Engineer: The target is a bacterial CBS domain containing membrane protein, or one domain of it: MPMHRFLEWHASQFMTKDVESVPSSLTLRELGALFDHNDYNSFPVVDNDVLVGLVTKLDFLKAFIFDTSHLMPHYGEVMSKTVGEVMMKDIVHVELETPLTKVLELMVKLRTRGFPVLEEGKLVGFISRTDLTHALTLATRDE

The starting design is a 69-residue minibinder: DEYELTEFALELFLQLKDLPYAERVRRARARYDEYGMEAPFEAVLRAVEILVEIDAYDGGRLARMLRRN

In silico complex, binder last:
């Protein structure tokens, strides 16, 4: 059965290797500019070569919606906040050799669209729902 | 929880931002009632109105950034 090939594949074989990351000191103003000029929906947050978080478009919006400083958020104050102040810190990662079946299981359980891939604690890639779809398509090929 | 409210408010904002306030509220209420969210409607409406205000302040840039996906 073609599907048993999928059982043998690992994150490193299908991950995106050219991962764009941001430092935790980046301001929300700068982050907004990155989202405005790119098609990325999230950035791994890396300080001193260590993955410290993940920041998404939803984290950006949450900063405005749940700012308790005023009845209405002050735009300039929110835009001056840092990625470190709004990022998700409790993120799940996978390893180079993590089986794709485990990655899929985690995506379903955690309702997430992707995971940073680490090698000995260092960010080396990102594996997404799109990458898993590609792998499944290849696994079902007759050729 | 806060991600669920934010995501729902974003969806409403993109669909309703160009409507007059009274119509926006009416349609937001209808969508809220169908959804079954635990957060009160007032919280959802506040989130939508914050997004409308931010988008107006920055010249519609917020809506353009979010529609790209």
């Amino acid at each position: 059965m073609p599907m048993h090939r999928f059982l043998e594949w690992h994150a490193s074989q299908f991950m995106t290797k050219d991962v764009e990351s941001v430092p935790s000191s980046l301001t929300l103003r700068e982050l907004g500019a990155l989202f405005d000029h790119n098609d990325y929906n999230s950035f791994p947050v890396v300080d001193n070569d260590v993955l410290v978080g993940l920041v998404t478009k939803l984290d950006f919006l949450k900063a405005f919606i749940f700012d308790t400083s005023h009845l209405m958020p002050h735009y300039g104050e929110v835009m001056s906040k840092t990625v470190g102040e709004v990022m998700m810190k409790d993120i799940v990662h996978v390893e180079l050799e993590t089986p794709l079946t485990k990655v899929l299981e985690l995506m379903v359980k955690l309702r997430t669209r992707g995971f940073p891939v680490l090698e000995e604690g260092k960010l080396v890639g990102f594996i997404s729902r799109t990458d898993l779809t590609h792998a499944l398509t290849l696994a079902t090929r007759d050729e | 929880d806060e991600y669920e409210l934010t995501e729902f408010a974003l969806e409403l904002f993109l669909q309703l931002k160009d409507l007059p306030y009274a119509e926006r509220v009416r349609r937001a209420r209808a969508r809220y009632d169908e959804y079954g969210m635990e957060a009160p409607f007032e919280a959802v409406l506040r989130a939508v109105e914050i997004l409308v205000e931010i988008d107006a302040y920055d010249g519609g840039r917020l809506a353009r950034m979010l529609r790209r996906n």

How does it sit?

Analyst: The structures and binding outcomes here are all computed, not measured. Binder helix 1 lies against target L58, L61, K62, I65 and F66. Helix 3 covers target F64, I65, M72, P73 and Y75, while helix 4 reaches target F35, D36, F60 and L61. Each mutant is compared with the parent, meaning the best design so far.

Engineer: Does A to Y at position 47 reduce the binder's affinity?

Analyst: Yes, predicted affinity drops sharply. Binder A47, in helix 3, rests against target I65. Tyrosine may be too bulky for that space, though the mutant has no reliable pose to confirm it.

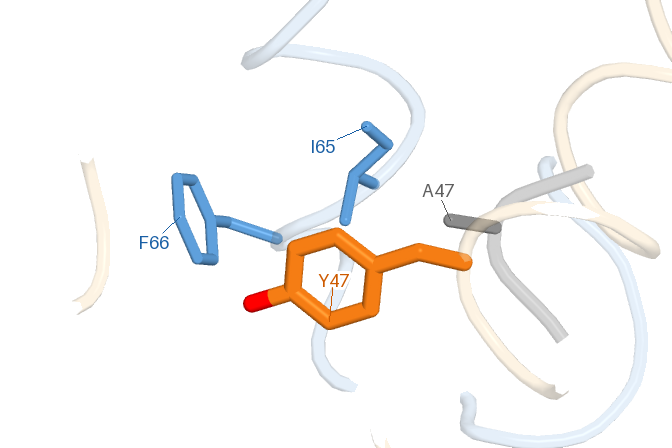
A to Y at position 47, with the old side chain gray, the new one orange, and target I65 and F66 blue. These views use one predicted model apiece and draw its polar contacts as dashes; the text goes by what most predictions agree on, which may be fewer bonds.

Engineer: If I to L at position 54 were built, would it beat the parent?

Analyst: Most likely, yes, and it becomes the parent. Both side chains touch target F64 and Y75, but binder E53 and the backbone at I50 now hydrogen-bond to Y75. Moving the side chain's branch point may let helix 3 settle better against that ring.

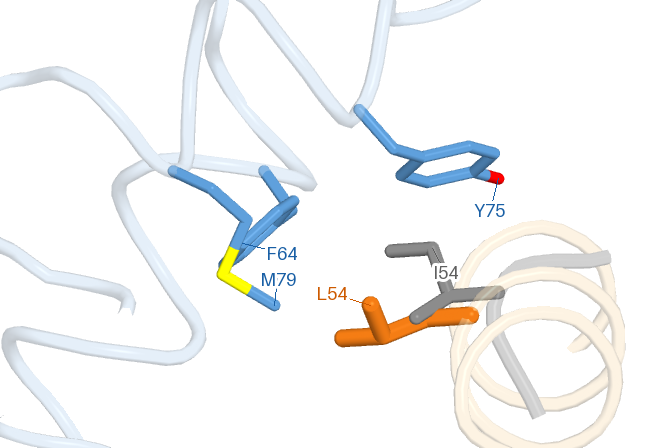
I to L at position 54, with target F64, Y75 and M79.

Engineer: How do E to Y at position 7 and L to F at position 54 affect the bound state?

Analyst: It is predicted to be greatly destabilised. In the parent, binder E7 meets target L58, and binder L54 meets target F64 and Y75. The mutant cannot be placed with confidence, and either new ring could be crowding the interface.

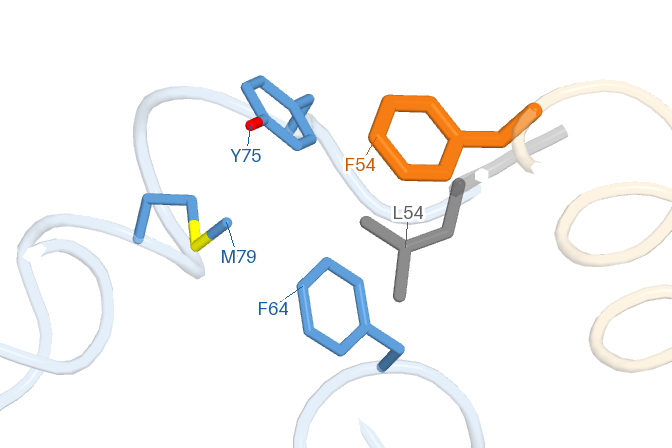
L to F at position 54, with target F64, Y75 and M79.

Engineer: How would Y to F at position 3 change engagement with the target?

Analyst: It weakens predicted engagement. Binder Y3, in helix 1, touches target L58, D59, K62 and M88, and hydrogen-bonds to D59. Phenylalanine keeps only L58, suggesting that the hydroxyl holds the ring against this partly charged patch.

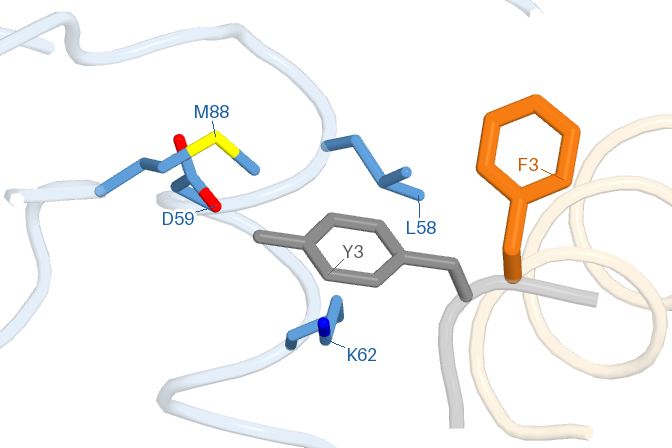
Y to F at position 3, with target L58, D59, K62 and M88.

Engineer: Do Y to D at position 3 and R to K at position 68 reduce affinity?

Analyst: No, they raise predicted affinity greatly, and both carry forward. Binder D3 touches target L58 and forms a salt bridge with target K62, which binder E2 gives up. Binder T6 also gains target L58. In helix 4, K68 keeps the hydrogen bond to the backbone of target D36 but loses arginine's salt bridges to target D36 and D39. The new charge pair may help, but neither swap appears alone, so credit cannot be assigned.

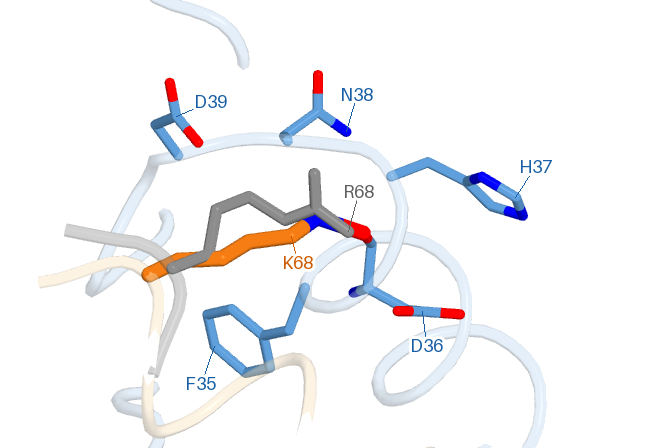
R to K at position 68, with target F35, D36, H37, N38 and D39.

Engineer: Would I to M at position 50 outbind this parent?

Analyst: Probably not; it is predicted to fall far short. Binder I50, in helix 3, nestles among target F64, I65, M72, P73 and Y75. Methionine keeps only I65 and P73, and binder R46 loses its bond to the backbone of target L71. The pocket seems to need a particular shape as well as hydrophobicity.

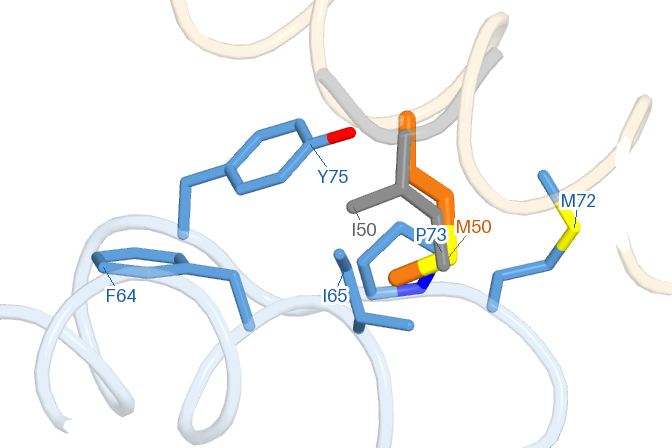
I to M at position 50, with target F64, I65, M72, P73 and Y75.

Engineer: What do I to N at position 50 and L to G at position 51 do to the bound state?

Analyst: They severely destabilise the modelled complex, leaving no dependable pose. Both original residues cover target I65. Asparagine is polar for that site, while glycine removes a side chain and tends to loosen helices, so either could contribute.

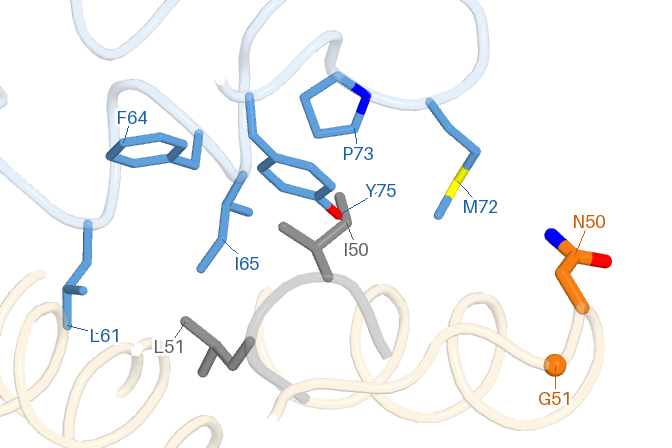
I to N at position 50 and L to G at position 51, laid onto the parent's pose, with target L61, F64, I65, M72, P73 and Y75.

Engineer: How would D to L at position 3 with K to Y at position 68 change engagement?

Analyst: Expected engagement is much weaker. Binder L3 still touches target L58 but cannot pair with target K62. Binder Y68 trades the bond to target D36's backbone for contact with target N41, and binder I50 and E53 lose interactions with target Y75. Losing polar anchors on two helices may shift the whole binder.

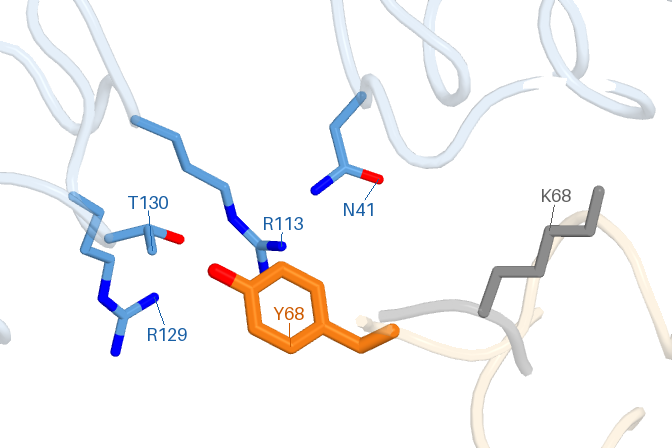
K to Y at position 68, with the parent laid onto the new pose, near target N41, R113, R129 and T130.

Engineer: Do T to L at position 6 and R to Y at position 61 lower affinity?

Analyst: Yes, the predicted loss is large. In helix 1, L6 gains target L61 but leaves target I65. In helix 4, Y61 replaces a salt bridge to target D36 with bonds to the backbone of target G32 and A33. Contacts elsewhere also come and go, so they don't clearly explain the drop.

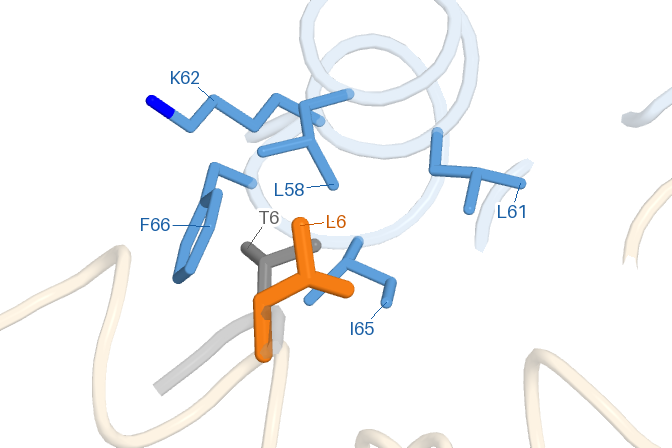
T to L at position 6, with target L58, L61, K62, I65 and F66.

Engineer: Would a mutant with D to M at position 58 beat the parent?

Analyst: Yes, it is predicted to bind better, and it is the new parent. Binder D58, in helix 3, only grazes target M79, whereas methionine lies against target F60 and M79. A longer, nonpolar chain plausibly suits that greasy patch better than a carboxylate, despite a lost backbone bond between binder I50 and target Y75.

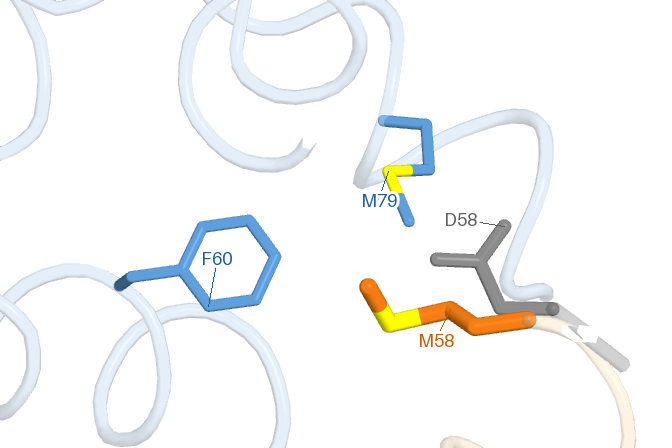
D to M at position 58, with target F60 and M79.

Engineer: How would you characterise the bound state after K to S at position 68?

Analyst: As modelled, it is about as stable, so the parent keeps lysine. Serine loses the bond to target D36's backbone and merely brushes target N38, D39 and K57. That bond appears dispensable.

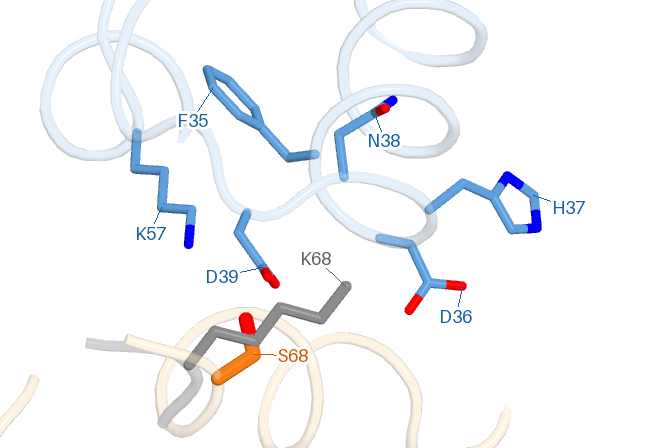
K to S at position 68, with target D36, N38, D39 and K57.

Engineer: What happens to engagement with L to Y at position 54 and K to A at position 68?

Analyst: It is predicted to weaken greatly. Binder Y54 adds target F60 and M79, but binder M58 loses F60 and binder Y57 loses M79. Alanine drops the bond to target D36. Since serine is tolerated at 68, a ring displacing its neighbours is the likelier cause, though the swaps aren't separated.

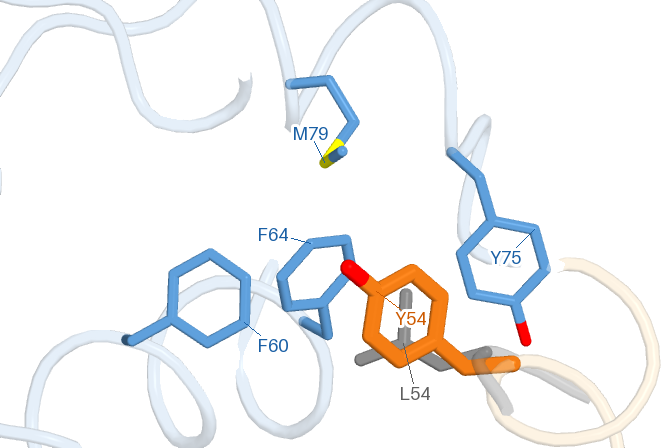
L to Y at position 54, with target F60, F64, Y75 and M79.

Engineer: Do I to H at position 50 and L to A at position 62 reduce affinity?

Analyst: Yes, computed affinity falls steeply. Histidine bonds to the backbone of target F64 but gives up isoleucine's hydrophobic contacts. In helix 4, alanine scarcely reaches target L61, which leucine covers, and binder T6 loses target L61 and I65. The new hydrogen bond apparently cannot repay so much lost packing.

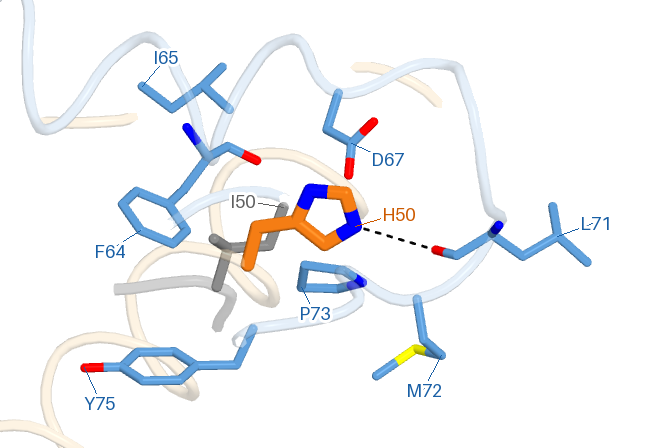
I to H at position 50, with target F64, I65, M72, P73 and Y75.

Engineer: With binder M58 now present, would I to M at position 50 beat the parent?

Analyst: Probably not; it is expected to fall short. Methionine now retains only target Y75, and binder R46 loses its bonds to the backbone of target I65 and L71. Again, the unbranched chain seems a poorer fit.

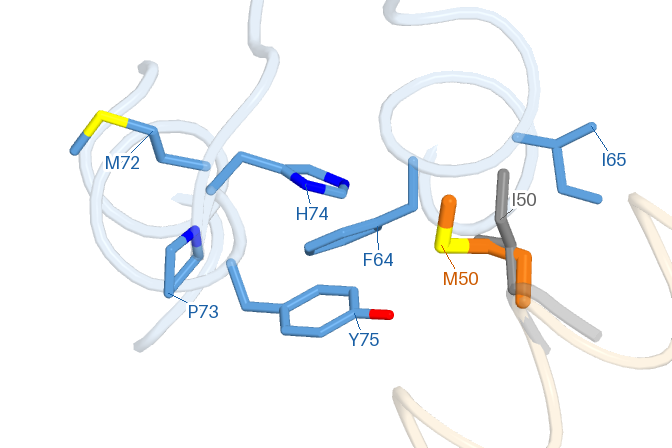
I to M at position 50, with target F64, I65, M72, P73, H74 and Y75.

Engineer: How do R to L at position 46 and L to F at position 54 affect the bound state?

Analyst: They are predicted to destabilise it heavily. Leucine's side chain cannot make arginine's bonds to the backbone of target I65 and L71. Binder F54, like tyrosine, reaches target F60 and M79 while binder M58 and Y57 lose contacts there. Either swap could be responsible.

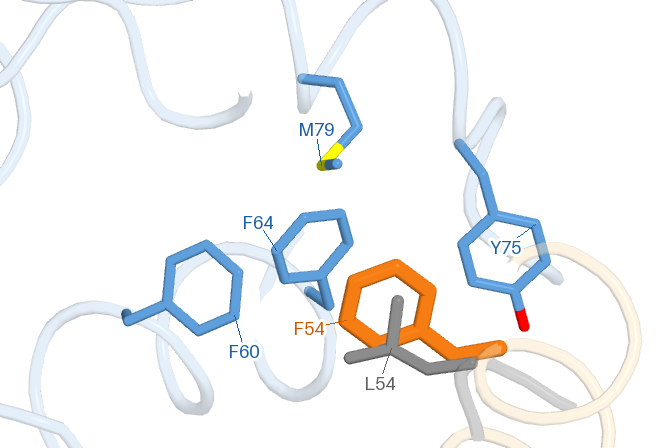
L to F at position 54, with target F60, F64, Y75 and M79.

Engineer: How would I to F at position 50 and R to T at position 61 change engagement?

Analyst: Predicted engagement is far weaker, with no trustworthy pose. Phenylalanine may overfill isoleucine's pocket, and threonine may be too short to reach target D36 as arginine does.

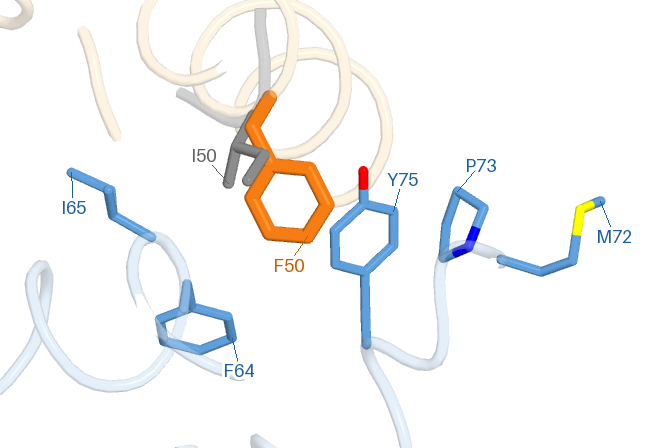
I to F at position 50, with target F64, I65, M72, P73 and Y75.

Engineer: Do L to A at position 10 and E to G at position 53 reduce affinity?

Analyst: No, predicted affinity stays about level, and the parent stands. In helix 1, alanine nearly loses leucine's contact with target L61. Glycine gives up glutamate's hydrogen bond and packing with target Y75, but the binder backbone at 50 and 54 gains bonds to that tyrosine, perhaps compensating.

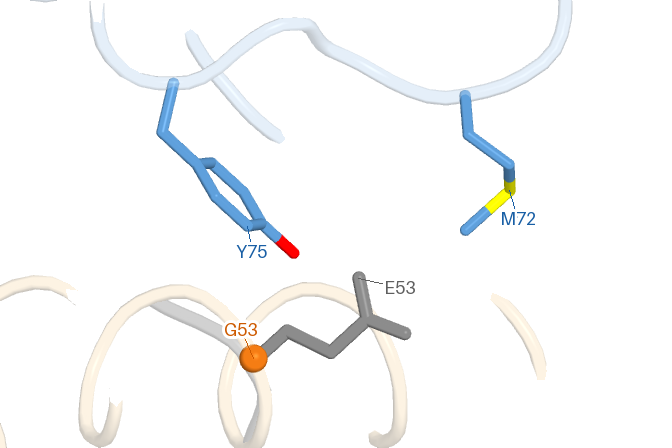
E to G at position 53, with target M72 and Y75.

Engineer: If E to Y at position 2 were built, would it beat the parent?

Analyst: Probably not; they are predicted to be even, so glutamate stays. Either residue leans on target F66 from the start of helix 1, and the ring finds no further partner.

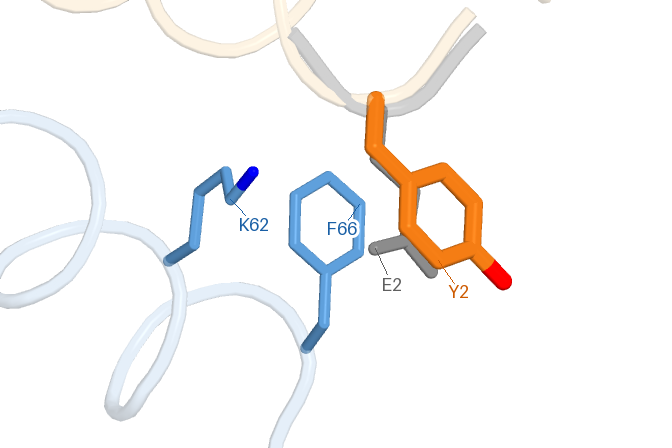
E to Y at position 2, with target K62 and F66.

Engineer: What does L to E at position 5 do to the bound state?

Analyst: Its computed stability is essentially unaltered, so leucine stays. Both residues touch target F66, possibly because glutamate's methylene groups can substitute while its charge faces water.

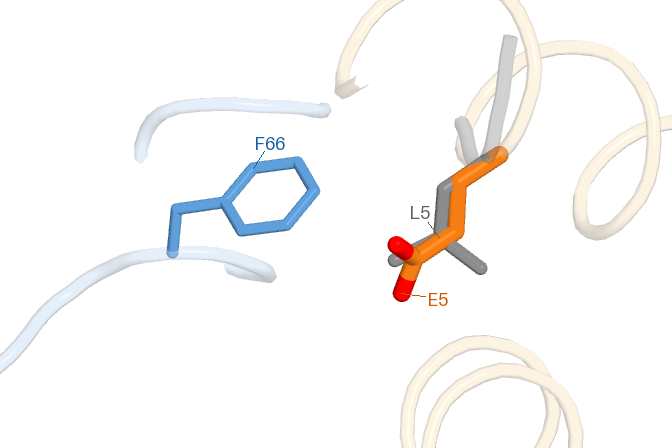
L to E at position 5, with target F66.

Engineer: Which design is best overall?

Analyst: The one with Y to D at position 3, I to L at position 54, D to M at position 58 and R to K at position 68. It has a confident pose and is predicted to bind far better than the start: DEDELTEFALELFLQLKDLPYAERVRRARARYDEYGMEAPFEAVLRAVEILVELDAYMGGRLARMLRKN

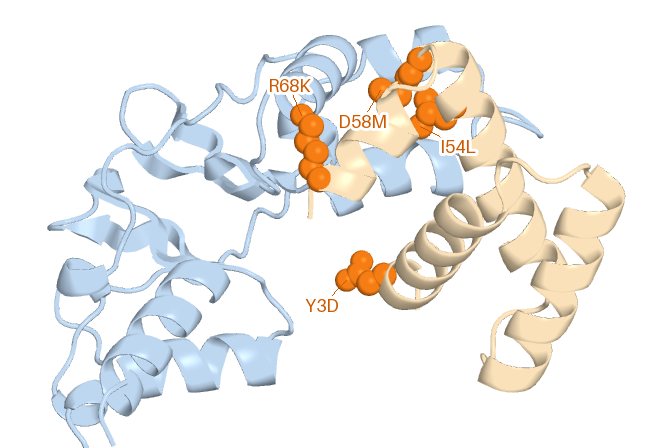
The whole final complex, with the target pale blue, the binder pale orange, and side chains that differ from the start as orange spheres.

Engineer: What does this target want from a binder?

Analyst: The predictions favor closely fitted nonpolar side chains along binder helix 3: small A47 against target I65, branched I50 among target F64, I65, M72, P73 and Y75, L54 against target F64 and Y75, and flexible M58 on target F60 and M79.

Around that core, they favor binder D3 pairing with target K62, R46 bonding to the target backbone, R61 beside target D36, and T6 and L62 covering target L61, although this evidence comes from paired swaps. Binder positions 2, 5, 10 and 53 tolerate the replacements tried, and 68 accepts serine.

They argue against tyrosine at 47, methionine at 50 and a purely hydrophobic residue at 3. Polar or aromatic residues at 50 and aromatic rings at 54 also look best avoided, though each appears only alongside another swap.